The target was a secreted protein from Mycobacteriaceae.

Target sequence: MAGAFFVLASAVPATAEPNGTAPSLPAFAPHPSDWAPNYTVFPYNLWQVRVTPEQIDAQRESCQWFNAQYGTLMSQIVGFQNFLGAQHDYWTAPGVQAAGDAVRANVDQSASFLDPRAHTLYITNYPDQSQYSPLYNGDSIYHLWYQLTQISDKIAKQQPSGVINANIATANVYGNVIRDSGVCNGA

Starting minibinder: MTELQDGDYKAVEEDGKIYLSYKGERALVFDLDGDLIEAEAEQNSETLERLTALAIRYVRAKR

The two are predicted to dock like this:
Amino acid sequence: MAGAFFVLASAVPATAEPNGTAPSLPAFAPHPSDWAPNYTVFPYNLWQVRVTPEQIDAQRESCQWFNAQYGTLMSQIVGFQNFLGAQHDYWTAPGVQAAGDAVRANVDQSASFLDPRAHTLYITNYPDQSQYSPLYNGDSIYHLWYQLTQISDKIAKQQPSGVINANIATANVYGNVIRDSGVCNGA
Amino acid sequence: MTELQDGDYKAVEEDGKIYLSYKGERALVFDLDGDLIEAEAEQNSETLERLTALAIRYVRAKR
């Protein structure tokens, strides 16, 4: 057995649900650094004109959160969704509401940290280059934040696991965009 | 451009929304900002992720 519960391998409660609770995540505290978005992944002619110090700080701090907590948070959300589905979406089943409350607390904590930063990074258009974002995939932080707020809302409203899974899938895809683009590397 | 297709996965823009279908069955609706509006049919996680990726690809091609 021993190995059936490889907490080290999982890093999150993926194999057993402790009485309906994901462990609390610490409130994320960003730290100062000289990290800035990699200029070579931005259109270099727009970096110095359109990117503000506030946007750099928002991206650095959001990326620090992403590197530290995103993976664990998503694993906890998936774990809850799987548990709810195993209970056939019966929110009255033992432990389901407690598990939902626990994961929702972690989601809300991360969403609250991200909220002002996500809005700073949100870019819909520039009048002269509508198809281009000077923060190159940094605005995916906003879309990830939005999905986290939707996951929280749907847990609070006791929605079926399949409905919540659509938001989980969307969050996961935006997280993959962030990771695979390298936009958070070194933060 | 009003549609994008990758095999069985299709995105169609209509009335300011992006409708995502798998093998002809509509499953997800996104806004033009790239945010999920509605889940219309249950699909497994892999299908949902591929439909979502197609929606994002569509939105970014329009930017």

All structures and binding effects described here were computed, and none was measured.

The first mutant, E49N, ranked far below the starting design, which remained the template for further edits. In the binder's helix, E49 had rested against target A169, N172 and V173 and hydrogen-bonded to N172. The shorter asparagine only grazed these residues. Its lost reach probably mattered in this setting, even though binder L48 gained contact with target A166.

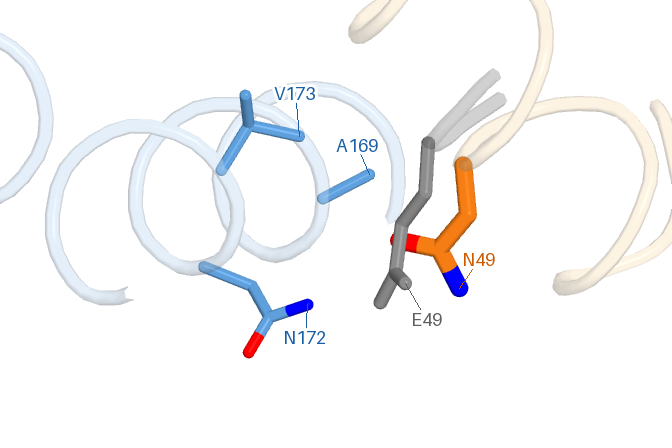
E49N beside target A169, N172 and V173, with the old side chain in gray, the new one in orange and target residues in blue. Each close-up shows one of several predicted models, with close polar atoms joined by dashes; the text follows the consensus of the predictions, so the two can differ.

Combining A39H, E49D and R63K had a strongly negative predicted effect. In the template, binder A39 had skimmed target A166, while R63 lay against target S130 and Q131 and formed a salt bridge with D139. The mutant could not be placed reliably on the target, so its contacts were unknown and no single edit could be blamed.

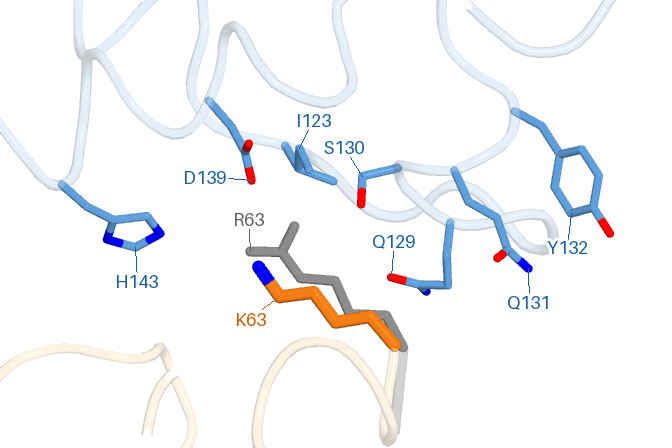
R63K with nearby target residues, including S130, Q131 and D139.

L48N outperformed the starting design in silico and became the template. Leucine had leaned from the binder's helix onto target N165 and A169, whereas asparagine hydrogen-bonded to N165. Binder E42 also gained contact with target G162, and E49 lost its packing against target N172. Pairing two amides may have helped, although the gain could also have come from these neighboring shifts.

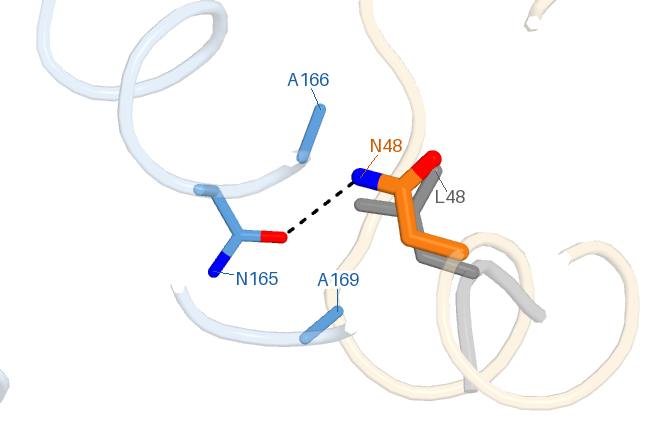
L48N next to target N165, A166 and A169.

A mutant carrying E49M, R60H and R63H scored below the new template. Methionine lay against target A169, N172 and V173 but lacked glutamate's hydrogen bond. H60 lost the arginine's bond to target N137, and H63 gave up a bond to target S130 for a faint touch on Q131. The missing hydrogen bonds plausibly explained the decline, though their individual costs were not separated.

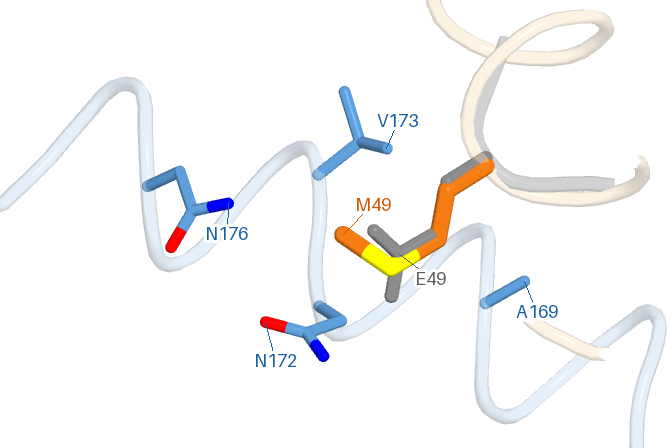
E49M among target A169, N172, V173 and N176.

Together, L36I, E42F and Q43Y were predicted to weaken binding greatly. In the binder's loops, I36 kept target A166 but lost N167, F42 kept target G162 but lost V163, and Y43 lost glutamine's light touch on target N165. Binder D35 gained packing against target H143, but E49 parted from target V173 and T52 lost a hydrogen bond to target T170. The new loop side chains may therefore have unsettled the helix too.

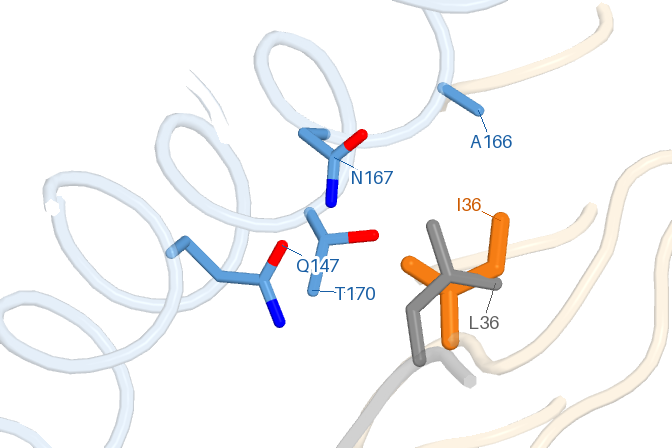
L36I with target Q147, A166, N167 and T170.

The mutant with D35Q, E42L and R60M ranked much lower than the template. Loop residue Q35 preserved aspartate's hydrogen bond to target H143 and its contact with Y146, adding packing against H143. However, L42 drew back from target G162 and V163, and M60 lost the bond to target N137. Those losses, or the removal of the charge at binder position 35, could have been responsible.

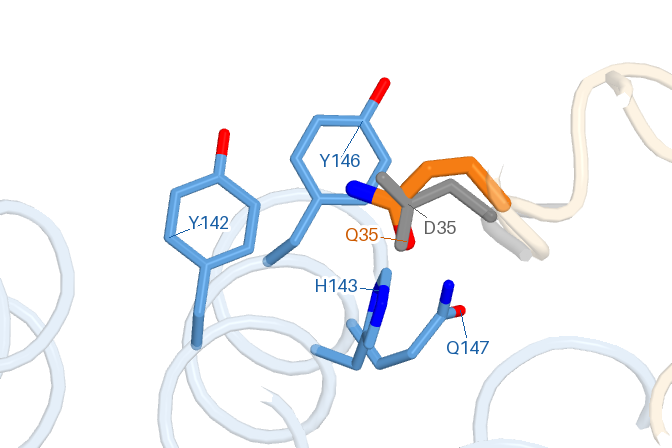
D35Q alongside target Y142, H143, Y146 and Q147.

On its own, L28Y underperformed severely in silico. This leucine, on a binder strand, had only brushed target A166, yet with tyrosine no dependable binding arrangement emerged. So light a contact did not explain the drop, though the larger ring may have been hard to accommodate.

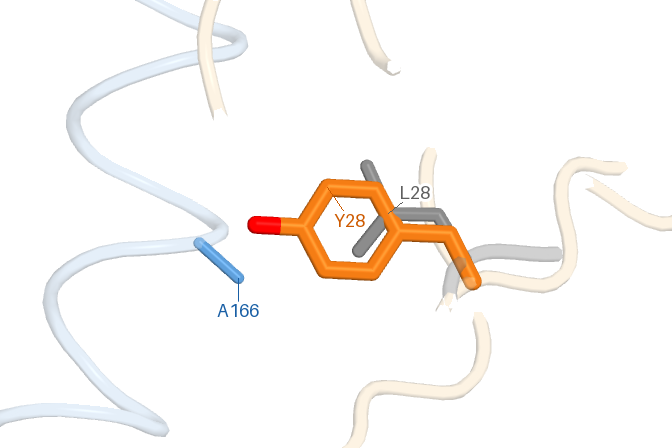
L28Y near target A166.

The predicted effect of F30I, L36M and R63K together was sharply negative. On a binder strand, F30 had pressed its ring against target T170, while isoleucine found no lasting contact. M36 retained leucine's contacts with target A166 and N167, and K63 traded a hydrogen bond to target S130 for packing against Q131. Losing the ring was a plausible cause, but it was not tested alone.

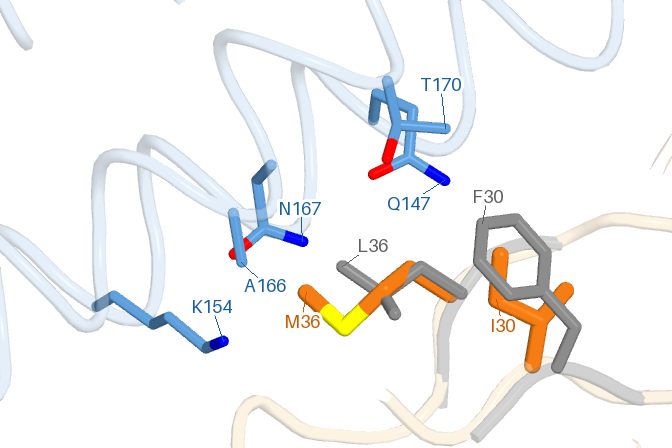
L36M and F30I with target Q147, K154, A166, N167 and T170.

Next, Q43R, E49N and T52A jointly scored above the template, and all were carried forward. Loop residue 43 moved from grazing target N165 to resting on G162, which binder E42 released. N49 held target A169 and the hydrogen bond to N172, though not V173. In the helix, A52 stayed against target T170 but lost threonine's hydrogen bond to it and its contact with V173.

E49N had been very costly in the starting design, so its effect evidently depended on its surroundings. Perhaps the small alanine let the helix settle where asparagine could reach its partner.

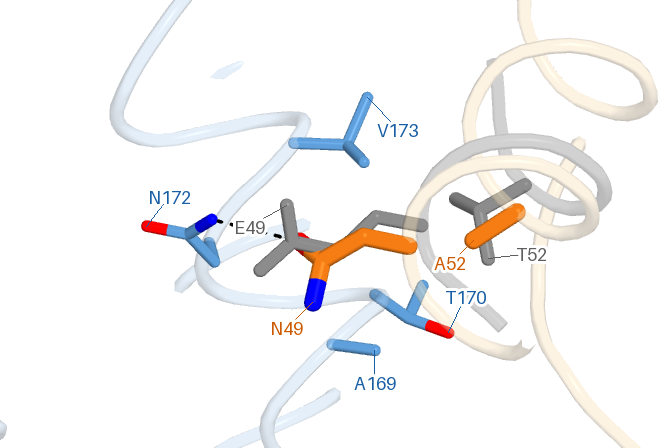
E49N and T52A facing target A169, T170, N172 and V173.

Adding A39V, N44S and N49Y was predicted to strengthen binding, and this mutant became the template. Y49 gave up target A169 and the bond to N172, instead lying against N172 and V173 and hydrogen-bonding to N176. Tyrosine's broad ring and polar tip can suit such a mixed surface. On a binder strand, V39 firmed up alanine's faint contact with target V163, while loop residue S44, like asparagine, only skimmed target N165.

Binder E42 also settled against target G162 and V163, close to the like charge of target D89. Better packing at binder positions 39 and 49 probably contributed, but neither edit was isolated.

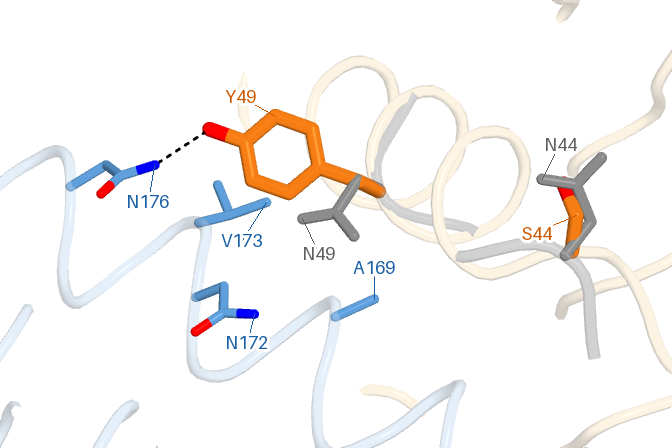
N49Y and N44S, shown with target A169, N172, V173 and N176.

R60K ranked about level with the template and was not kept. Near the end of the binder's helix, arginine had hydrogen-bonded to target S140, whereas lysine merely brushed N137. That bond appeared dispensable, at least when the positive charge remained.

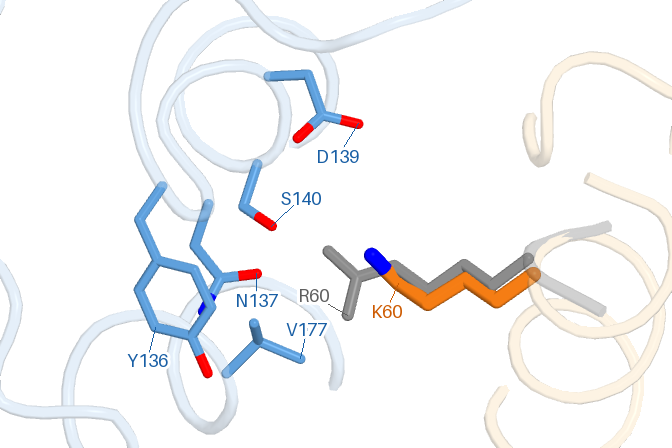
R60K near target Y136, N137, D139 and S140.

With L36Q, A52F and R60S, the design scored far below the template. Binder L36 had covered target A166 and N167, A52 had sat against target T170, and R60 had bonded to target S140. The mutant yielded no trustworthy placement. Crowding by phenylalanine and added polarity at position 36 were possible causes.

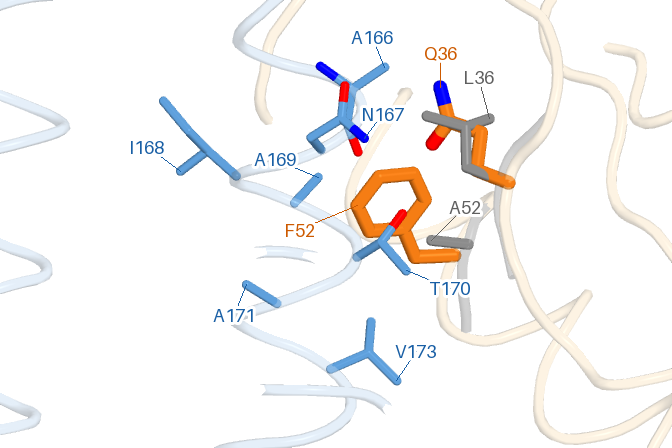
L36Q and A52F laid onto the template's pose, near target A166, N167, T170 and V173.

V39E, S44P and N48L in combination also underperformed by a wide margin in silico. The template had set V39 against target V163, S44 lightly against target N165, and N48 in a hydrogen bond with that same asparagine. How the mutant sat was unresolved. A charge facing nonpolar V163 could have been costly, as could proline's restriction of the loop backbone.

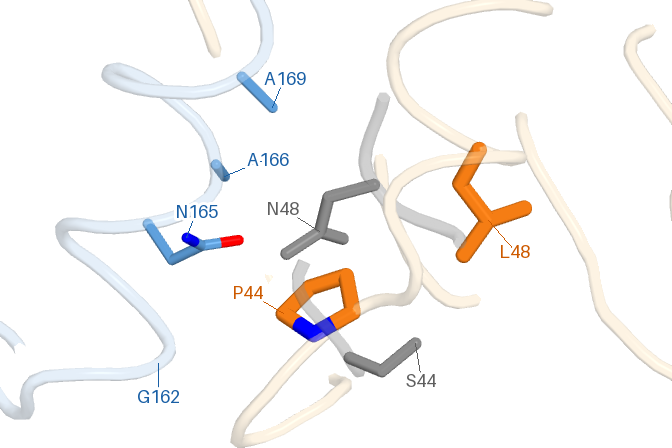
N48L and S44P overlaid on the template's pose, with target G162, N165, A166 and A169.

The predicted effect of D33E was neutral, leaving the template unchanged. This binder loop residue kept its hydrogen bond to target Y122 and its backbone bond to target H143. Packing against Y122 disappeared, while binder R63 gained a backbone bond to target S130. Either acid seemed able to maintain the polar contacts.

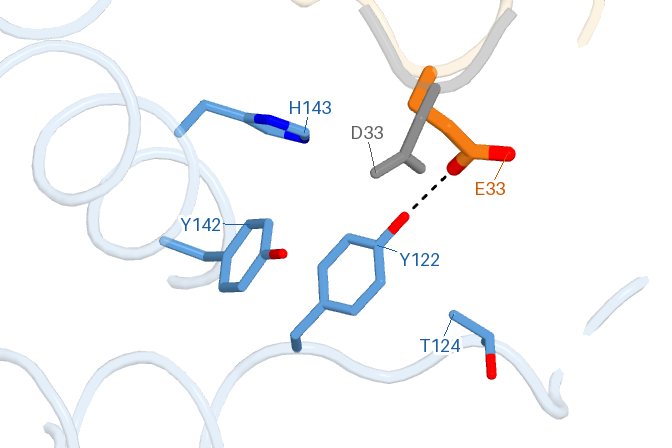
D33E beside target Y122, T124, Y142 and H143.

A mutant bearing V39Q, I56L and R60M ranked far lower than the template. Binder I56, in the helix, had nestled against target V173 and Y174, with V39 on target V163 and R60 bonded to target S140. No convincing complex was obtained, so the contacts could not show whether polarity, altered branching or lost charge mattered most.

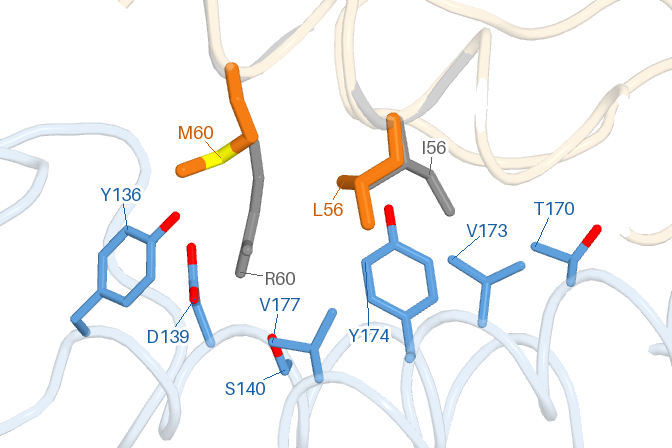
I56L and R60M superimposed on the template's pose, near target S140, V173, Y174 and V177.

N48Q scored about the same as the template and was set aside. Glutamine retained the hydrogen bond to target N165 and the contact with A166, and it also bonded to the backbone of target G162. An extra hydrogen bond need not help, since polar groups must shed water to form one.

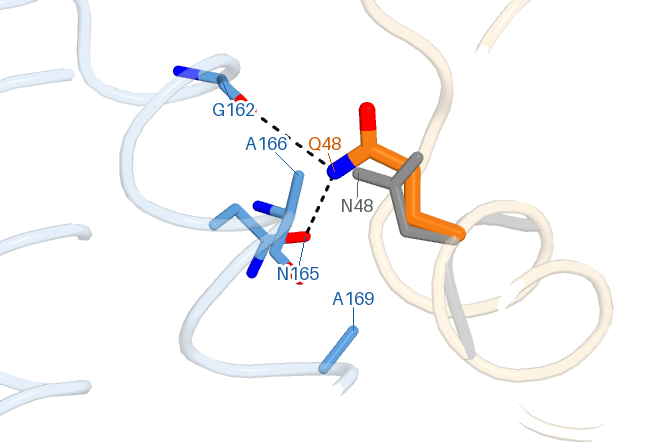
N48Q with target G162, N165, A166 and A169.

Alone, N48L left predicted binding essentially unchanged, and the template kept N48. Leucine replaced the bond to target N165 with packing and stayed against A166. Binder V39 gained target A166, while E42 lost target V163. Asparagine's earlier advantage thus seemed to depend on context, and the steep drop with V39E, S44P and N48L probably involved one or both of the other edits.

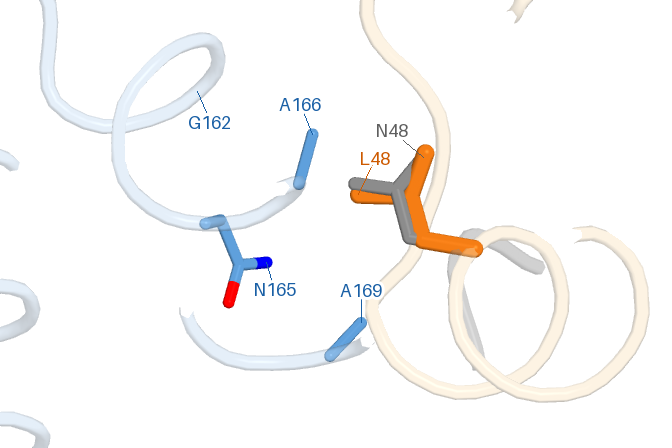
N48L amid target G162, N165, A166 and A169.

The best design overall carried A39V, Q43R, N44S, L48N, E49Y and T52A relative to the start. It ranked far higher than the starting design, and its interface was predicted with confidence.

Final minibinder: MTELQDGDYKAVEEDGKIYLSYKGERALVFDLDGDLIEVEAERSSETNYRLAALAIRYVRAKR

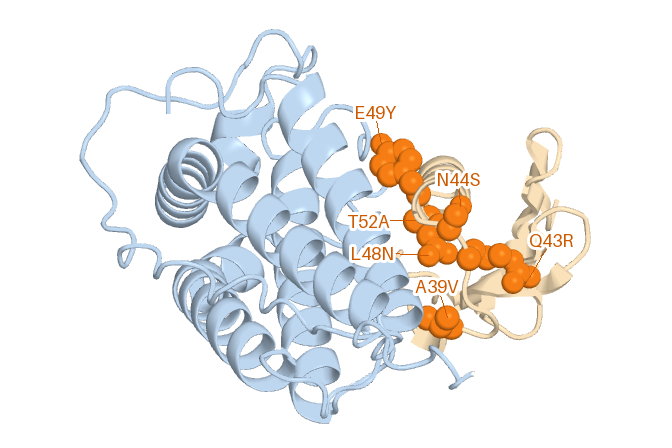
The whole final complex, with the target in pale blue, the binder in pale orange and side chains that differ from the start as orange spheres.

The predictions favored a binder that fitted closely along the target's helical stretch from G162 to N176. On the binder's helix, this meant S45 hydrogen-bonding to target N165, an amide or, in the final setting, leucine at 48, tyrosine at 49 reaching target N176, a small residue at 52 against target T170, and nonpolar A53 and I56 over target V173. Hydrophobic binder residues F30, L36 and V39 covered target T170, A166 and V163, respectively. The preferences at 30, 36, 39, 52 and 56, and for tyrosine at 49, rested on combined edits.

Polar contacts completed the modelled interface. Binder loop residues 33 to 35 bonded to target Y122, H143 and Y174, with either acid accepted at 33. Either arginine or lysine served at binder position 60, and R63 paired with target D139. The predictions disfavored tyrosine at 28, as well as combinations that put bulk at 52, polar residues at 36 or 39, hydrophobic residues at 42 or proline at 44, or that removed the ring at 30 or the positive charge at 60.